Designing a small helical binder for a WapI family immunity protein

How does a binder grip a surface where greasy rings sit right beside charged groups? Covering a ring is usually favorable, but covering a charge strips away its water, and something has to make up the loss. That is the problem posed by this site on a WapI family immunity protein from Enterocloster aldenensis.

The target sequence: MEQHGGCGLGHGGCGDCIEGEAMILKGDNQEIELKVTGYEYPHPTKSYWDNNWLMLYCGKKFGGYTAANRLACFLTVELKRLHCLLEEFSSGRSDGFDWGGTEPNLAISMRRRQDVCTLDILCYLEDGEEMPGETEAFHKEASNGDIQLLKEFCMEALEQYPERNVGVR

The starting design, a 77-residue minibinder: DEARELVRRFYESLRDDDPDLDPGAYERFYEGMREVYAAARKAFPTRKGMNAFMDEEFPDSDAILRRIDASEARRRR

Computed backbone of the complex, before any changes:
Amino acid sequence: MEQHGGCGLGHGGCGDCIEGEAMILKGDNQEIELKVTGYEYPHPTKSYWDNNWLMLYCGKKFGGYTAANRLACFLTVELKRLHCLLEEFSSGRSDGFDWGGTEPNLAISMRRRQDVCTLDILCYLEDGEEMPGETEAFHKEASNGDIQLLKEFCMEALEQYPERNVGVR
Amino acid sequence: DEARELVRRFYESLRDDDPDLDPGAYERFYEGMREVYAAARKAFPTRKGMNAFMDEEFPDSDAILRRIDASEARRRR
């Protein structure tokens, strides 16, 4: 098995490096970039809550506002739920959903009206506090490709960082 | 104490997996746990302290969450 260590591609600043492919959603003068980069606490313990927080890299480009952060804002099981909601929505079994993580940093909503799908994402990059300019939602008319990207974001993250149930009482 | 009362209410309202459980009940599951978490944030300024509290007050977190997954799988068929 051949492996290149860490940030083997040689991009500037390993602190800004995103391992693997990030999901990028583009709207009208808006872009959100998301990647689950690992567990918040890589060493599993007897604590279910220690074991299942996921680290998220999120980048936003909304007109003149550009920012990025790394946040531990949802759990493995919450990402499983997002995937299920996306499956129900894409299959036509539902006409909408609202999803959010345990920390309020990321919320995703979809709606279908007259065969038009809309996608709304709220992403707060500061630790749980609203900042001026951070309240603008990402919004677009979602394509089937956008929905597929969201489903792959969930599946790929959960394949790499599955629910860890170590030390169950 | 406020967070502990919410935990008691959450567990008192919790049922075994219901094969007819709808998505609304699933959402209440998450909202209950998020309410407890939000209350605990006031008392525990560190993530580790909050996690320890949640593990103590939700000793069945993994069992509850696995039940949600199983119920969800049945709904998807």

Every structure and outcome here is computed, with effects judged by comparing predicted interfaces rather than by experiment.

The binder meets the target with its second, third and fourth helices. They face an aromatic patch (the target's Y41, Y48, W49 and W53), the acids around it (E40, D50 and E103), and a target helix bearing V77, E78, K80 and R81. Each candidate is made from the working design, the best so far, and compared with it. Changes always refer to binder residues.

The first candidate is M54->E/D60->I. The binder's M54, in helix 3, rests against the target's W49, while its D60 has no lasting contact. The pair ranks far lower, and no reliable complex is predicted. A charge in place of methionine plausibly makes a poor cover for a tryptophan ring, though the two changes cannot be separated.

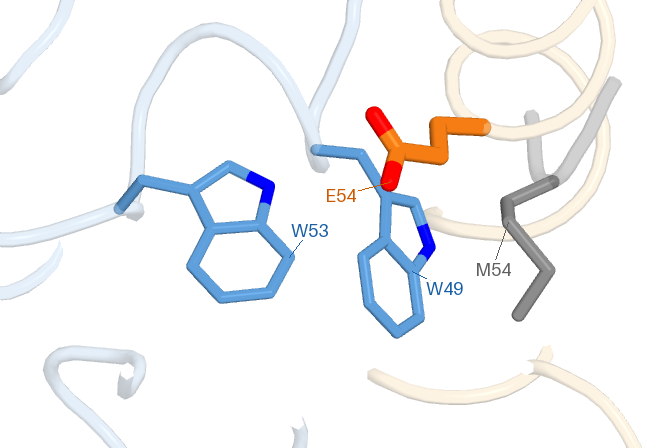
M54->E near the target's W49 and W53, laid onto the earlier pose, with the old side chain gray, the new one orange and target residues blue. These views use one predicted model apiece and draw its polar contacts as dashes; the text follows the consensus of the predictions, so the two can differ.

Next comes R34->K/D55->Y/D60->K. The binder's R34 hydrogen-bonds to the backbone of target G100, and its D55 to target S47 and the backbone of Y48 and W49. This scores far below the working design, again without a dependable placement. Aspartate is well suited to accepting hydrogen bonds from backbone amides, and a bulky tyrosine probably cannot stand in, although either lysine may also contribute.

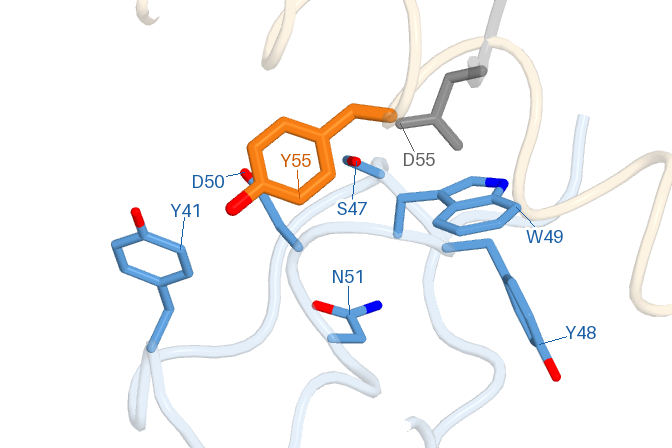
D55->Y laid onto the earlier pose, near the target's Y41, S47, Y48, W49, D50 and N51.

D16->P/Y26->E/Y30->F alters a loop residue with no steady contact and two helix 2 tyrosines, which lie against the target's R81 and E78 respectively. It ranks higher and becomes the working design. The binder's E26 stays beside R81, now with an opposite charge, and F30 spreads across the target's V77, E78 and R81, while P16 remains out of contact. A plain phenyl ring may settle more easily on the hydrocarbon parts of those side chains, but the credit belongs to the set.

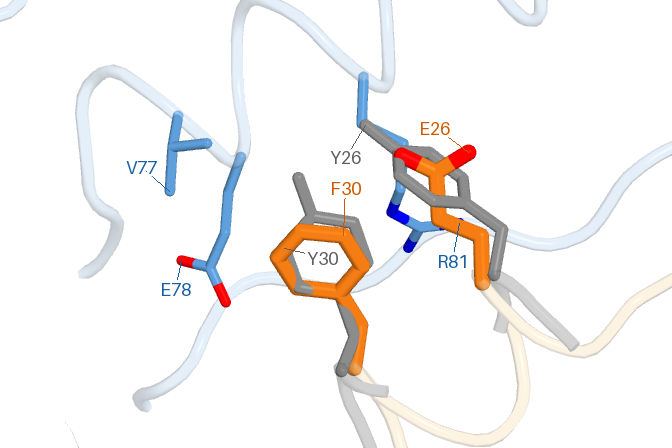
Y30->F and Y26->E beside the target's V77, E78 and R81.

F30->Y/N51->D/D60->E restores that hydroxyl and changes the binder's N51, which touches target W49 and hydrogen-bonds to D50 and W53. The binder's D60 only grazes target Y48. The candidate ranks far lower, with its position on the target uncertain. Since the starting design accommodates tyrosine at 30, the likelier culprit is the new acid next to the target's D50.

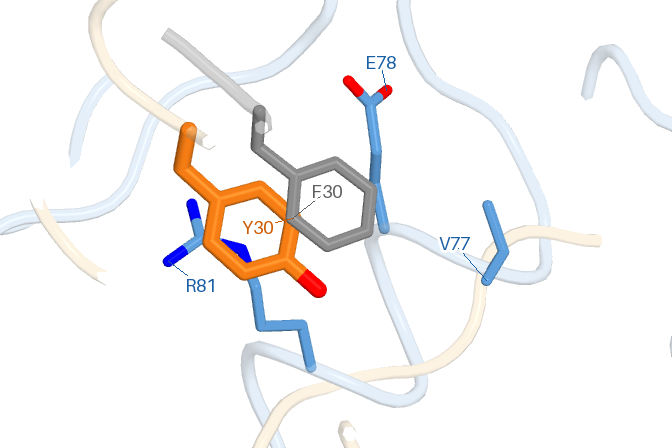
F30->Y laid onto the earlier pose, with the target's V77, E78 and R81.

In E27->Q/D55->L, the binder gives up a glutamate that now just brushes target R81, along with the aspartate that holds the target's S47 to W49 stretch. The result scores far below the working design and yields no trustworthy complex. Leucine's side chain cannot hydrogen-bond at all, so, as with tyrosine, losing the aspartate's polar contacts is a reasonable suspect.

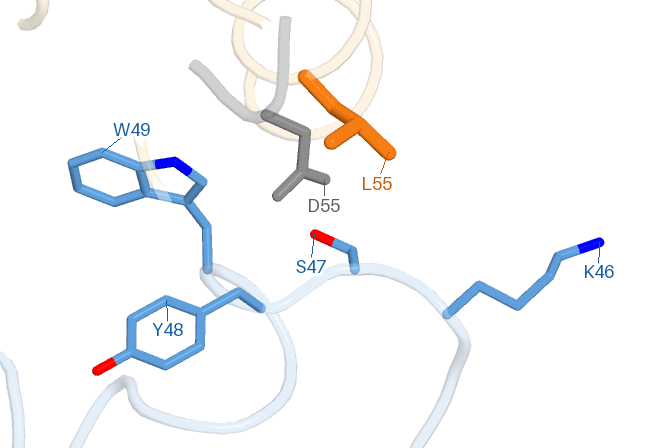
D55->L next to the target's K46, S47, Y48 and W49.

F30->Y/N51->H/F58->Y revisits the ring over target V77 and the asparagine at target D50 and W53. It also changes the binder's F58, a loop residue that touches target W49 and hydrogen-bonds to it through the backbone. This ranks far lower, and the binder finds no convincing seat. Histidine may be too bulky for the asparagine's place, but the two added hydroxyls cloud the verdict.

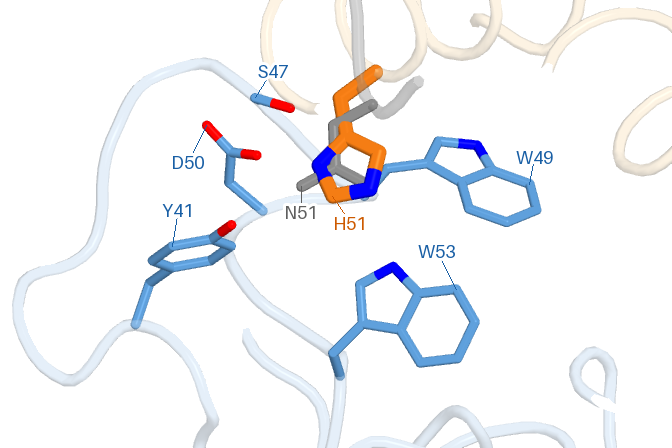
N51->H among the target's Y41, S47, W49, D50 and W53.

M50->Q is a single change in helix 3, at a residue with no regular target contact. It scores above the working design and is carried forward. The glutamine makes no steady contact either, and the binder's Y37 loses its hydrogen bond and packing with target E103. The contacts do not explain the gain.

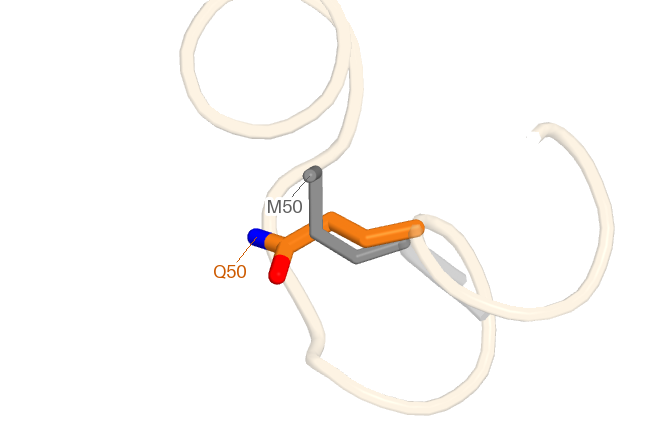
M50->Q, with no target residue close enough to be drawn.

E27->D/R47->E/M54->L includes the binder's R47, which forms salt bridges with target E40 and E103, lies against Y41 and W53, and hydrogen-bonds to the backbone of A72. The binder's E27 skims target R81, and its M54 covers W49. The trio ranks far lower, leaving no credible bound structure. Reversing a charge between two target acids should be repulsive, and branched leucine may also fit the tryptophan less well than flexible methionine.

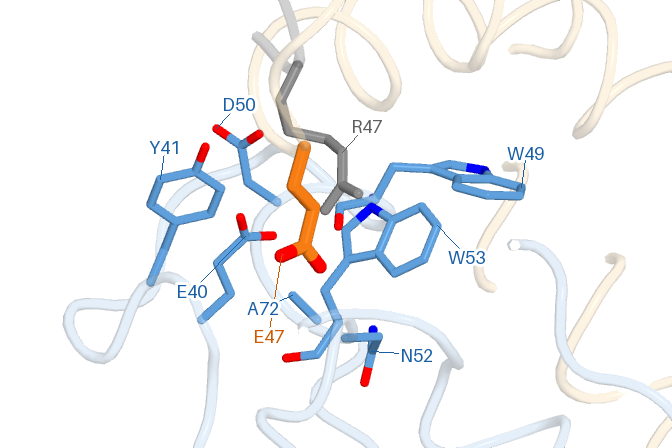
R47->E laid onto the earlier pose, near the target's E40, Y41, W49, D50, N52, W53 and A72.

M33->N/R47->K changes the same arginine, together with a helix 2 methionine that contacts the target's W49, L75 and E78. It scores below the working design. Lysine keeps the target's E40, Y41 and W53 but loses E103 and A72, and the shorter, polar asparagine reaches only W49. Either loss could matter, including the thinner cover over the target's nonpolar L75.

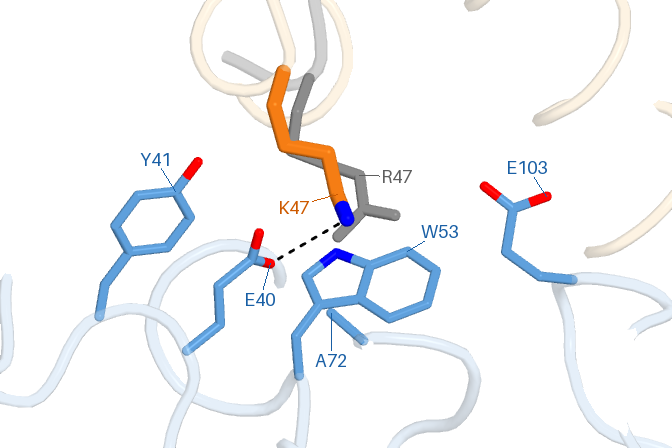
R47->K with the target's E40, Y41, W53, A72 and E103.

R47->F/K48->N/S61->I replaces that arginine, a lysine that touches target Y41 and pairs with D50, and a helix 4 serine at the edge of target Y48. It ranks about level, so the working design stays. The binder's F47 still lies against target E40, Y41 and W53, its N48 hydrogen-bonds to Y41, and its I61 meets Y48 and W49. The salt bridges from 47 and 48 are therefore dispensable in this combination, perhaps offset by the extra packing and by new pairs from binder R66 and E72 to target E163 and R81.

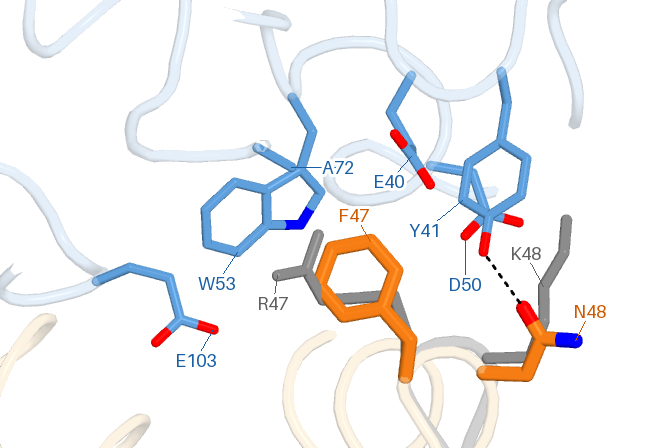
R47->F and K48->N near the target's E40, Y41, D50, W53, A72 and E103.

With E26->P/M54->K/D60->V, the residues replaced are a glutamate paired with target R81, the methionine on target W49 and an aspartate with no steady partner. The candidate scores far below the working design, and its docking is unresolved. Proline can disrupt a helix, and lysine puts a charge by the tryptophan. Every substitution at 54 has accompanied a large drop, though never on its own.

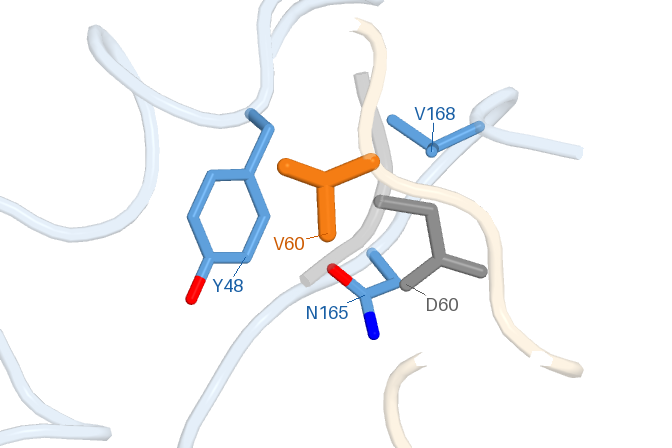
D60->V near the target's Y48, N165 and V168.

K48->R swaps only the binder's lysine at target Y41 and D50. The ranking is essentially unchanged, and the lysine stays. Arginine reproduces both the packing and the salt bridge, so its larger charged group seems to add nothing.

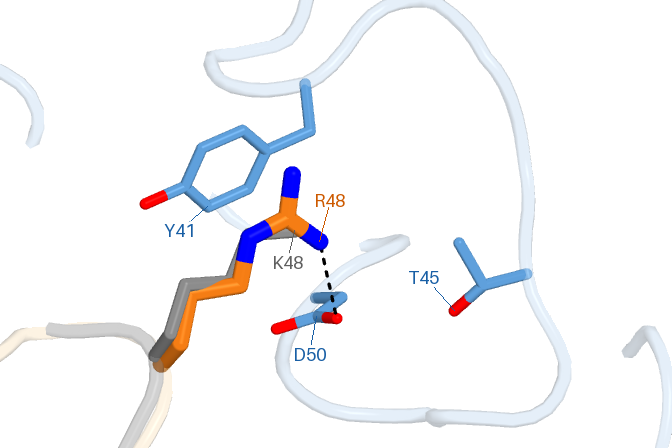
K48->R beside the target's Y41, T45 and D50.

N51->D tests by itself the binder asparagine that hydrogen-bonds to target D50 and W53. It ranks far lower, with no reliable complex. Aspartate is nearly the same size, but it cannot donate a hydrogen bond and brings a negative charge up to D50. This change alone could account for the fall of the earlier candidate containing it.

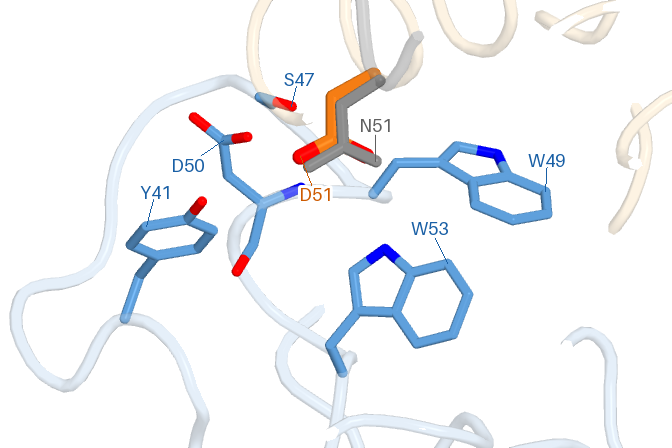
N51->D laid onto the earlier pose, among the target's Y41, S47, W49, D50 and W53.

N51->Q keeps the amide that serves target D50 and W53 and extends it by one carbon. It too scores far below the working design and cannot be placed with confidence. Taken with aspartate and histidine, this suggests that the spot needs both asparagine's hydrogen-bonding pattern and its short reach.

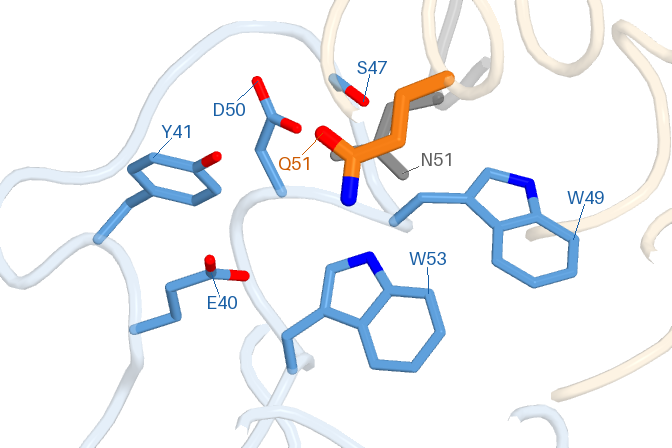
N51->Q with the target's E40, Y41, S47, W49, D50 and W53.

Y37->E changes the helix 2 ring that sits against the target's W49, W53 and T102. The candidate ranks far lower. Glutamate still reaches W53 and T102, but it loses W49 and lands near the like charge of target E103. Lost aromatic packing and repulsion probably both count.

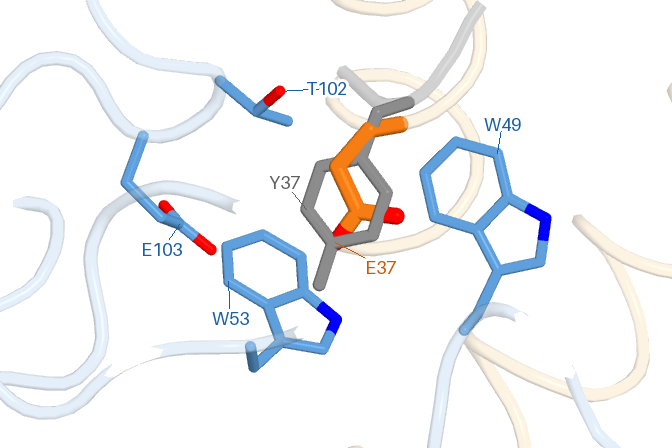
Y37->E facing the target's W49, W53, T102 and E103.

E27->M/R41->F/K48->M takes three charges off the binder: one fleetingly near target R81, and two that form salt bridges with target E103 and D50. It scores below the working design. The binder's M27 hardly reaches R81, and neither F41 nor M48 holds a steady contact. Unlike the earlier swaps at 47 and 48, these new side chains offer nothing in return for the lost salt bridges, which may explain the drop.

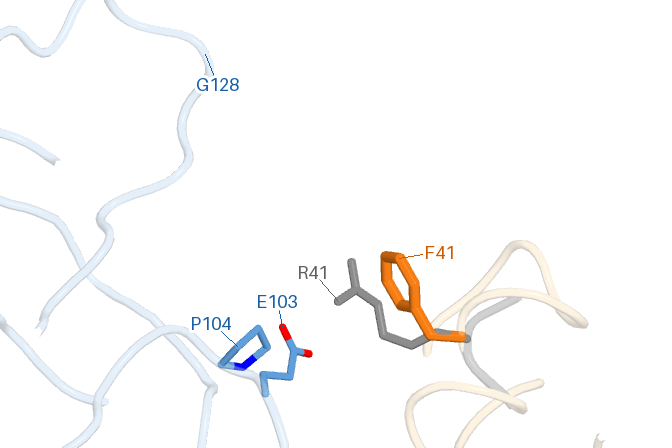
R41->F near the target's E103, P104 and G128.

Y37->F/D62->I removes the hydroxyl from the ring on target W49, W53 and T102, and replaces a helix 4 aspartate lying close to the target's acidic E163. It ranks higher and becomes the working design. The binder's F37 keeps all three contacts, and its I62 nestles against target Y48 and V168, although its D55 loses two hydrogen bonds to the target backbone. Trading repulsion for nonpolar contact is an appealing explanation, but neither change is tested alone.

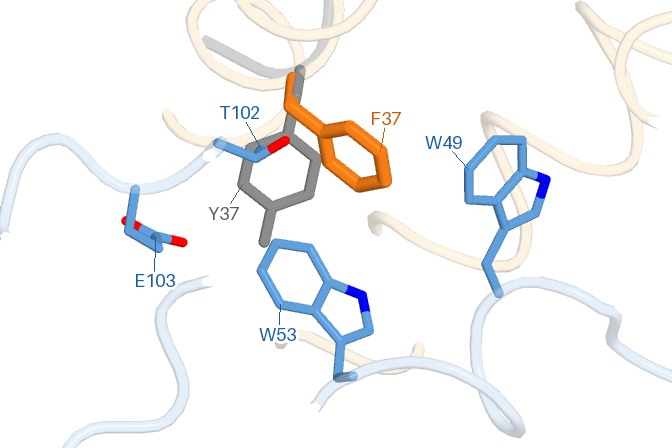
Y37->F against the target's W49, W53, T102 and E103.

That design is the best overall. It carries D16->P/Y26->E/Y30->F/Y37->F/M50->Q/D62->I, ranks far higher than the start and has a confidently predicted interface.

The final sequence: DEARELVRRFYESLRPDDPDLDPGAEERFFEGMREVFAAARKAFPTRKGQNAFMDEEFPDSIAILRRIDASEARRRR

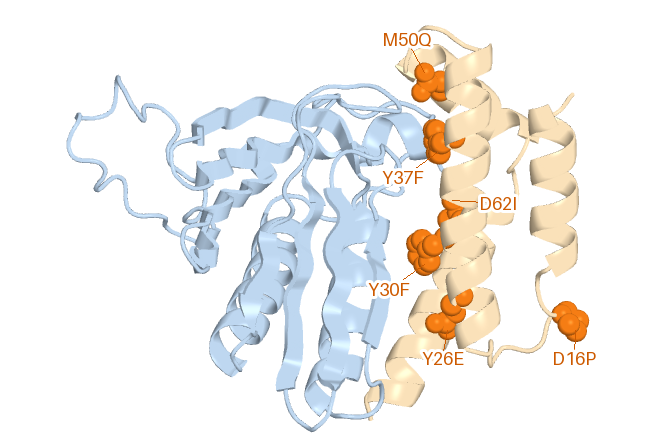
The whole final complex, with the target pale blue, the binder pale orange and side chains that differ from the start shown as orange spheres.

The predictions favor a binder that surrounds the target's W49 and W53 with nonpolar side chains and a precisely placed amide. The firmest evidence is for asparagine at binder position 51 and an aromatic ring at 37. Combined changes also support methionine at 33 and 54, aspartate at 55 by target S47, phenylalanine at 30 over target V77, and isoleucine at 62 against target Y48 and V168.

Around that core, the modelled interface matches charges, with binder R41, R47 and K48 facing the target's acids and binder E26 and E27 facing its R81. There is some latitude here, since 48 accepts arginine and, in one combination, 47 accepts a ring. The predictions weigh against acids at 37 or 51 and probably 47, a longer side chain at 51, charges at 54, bulky replacements at 55, and giving up salt bridges without gaining other contacts.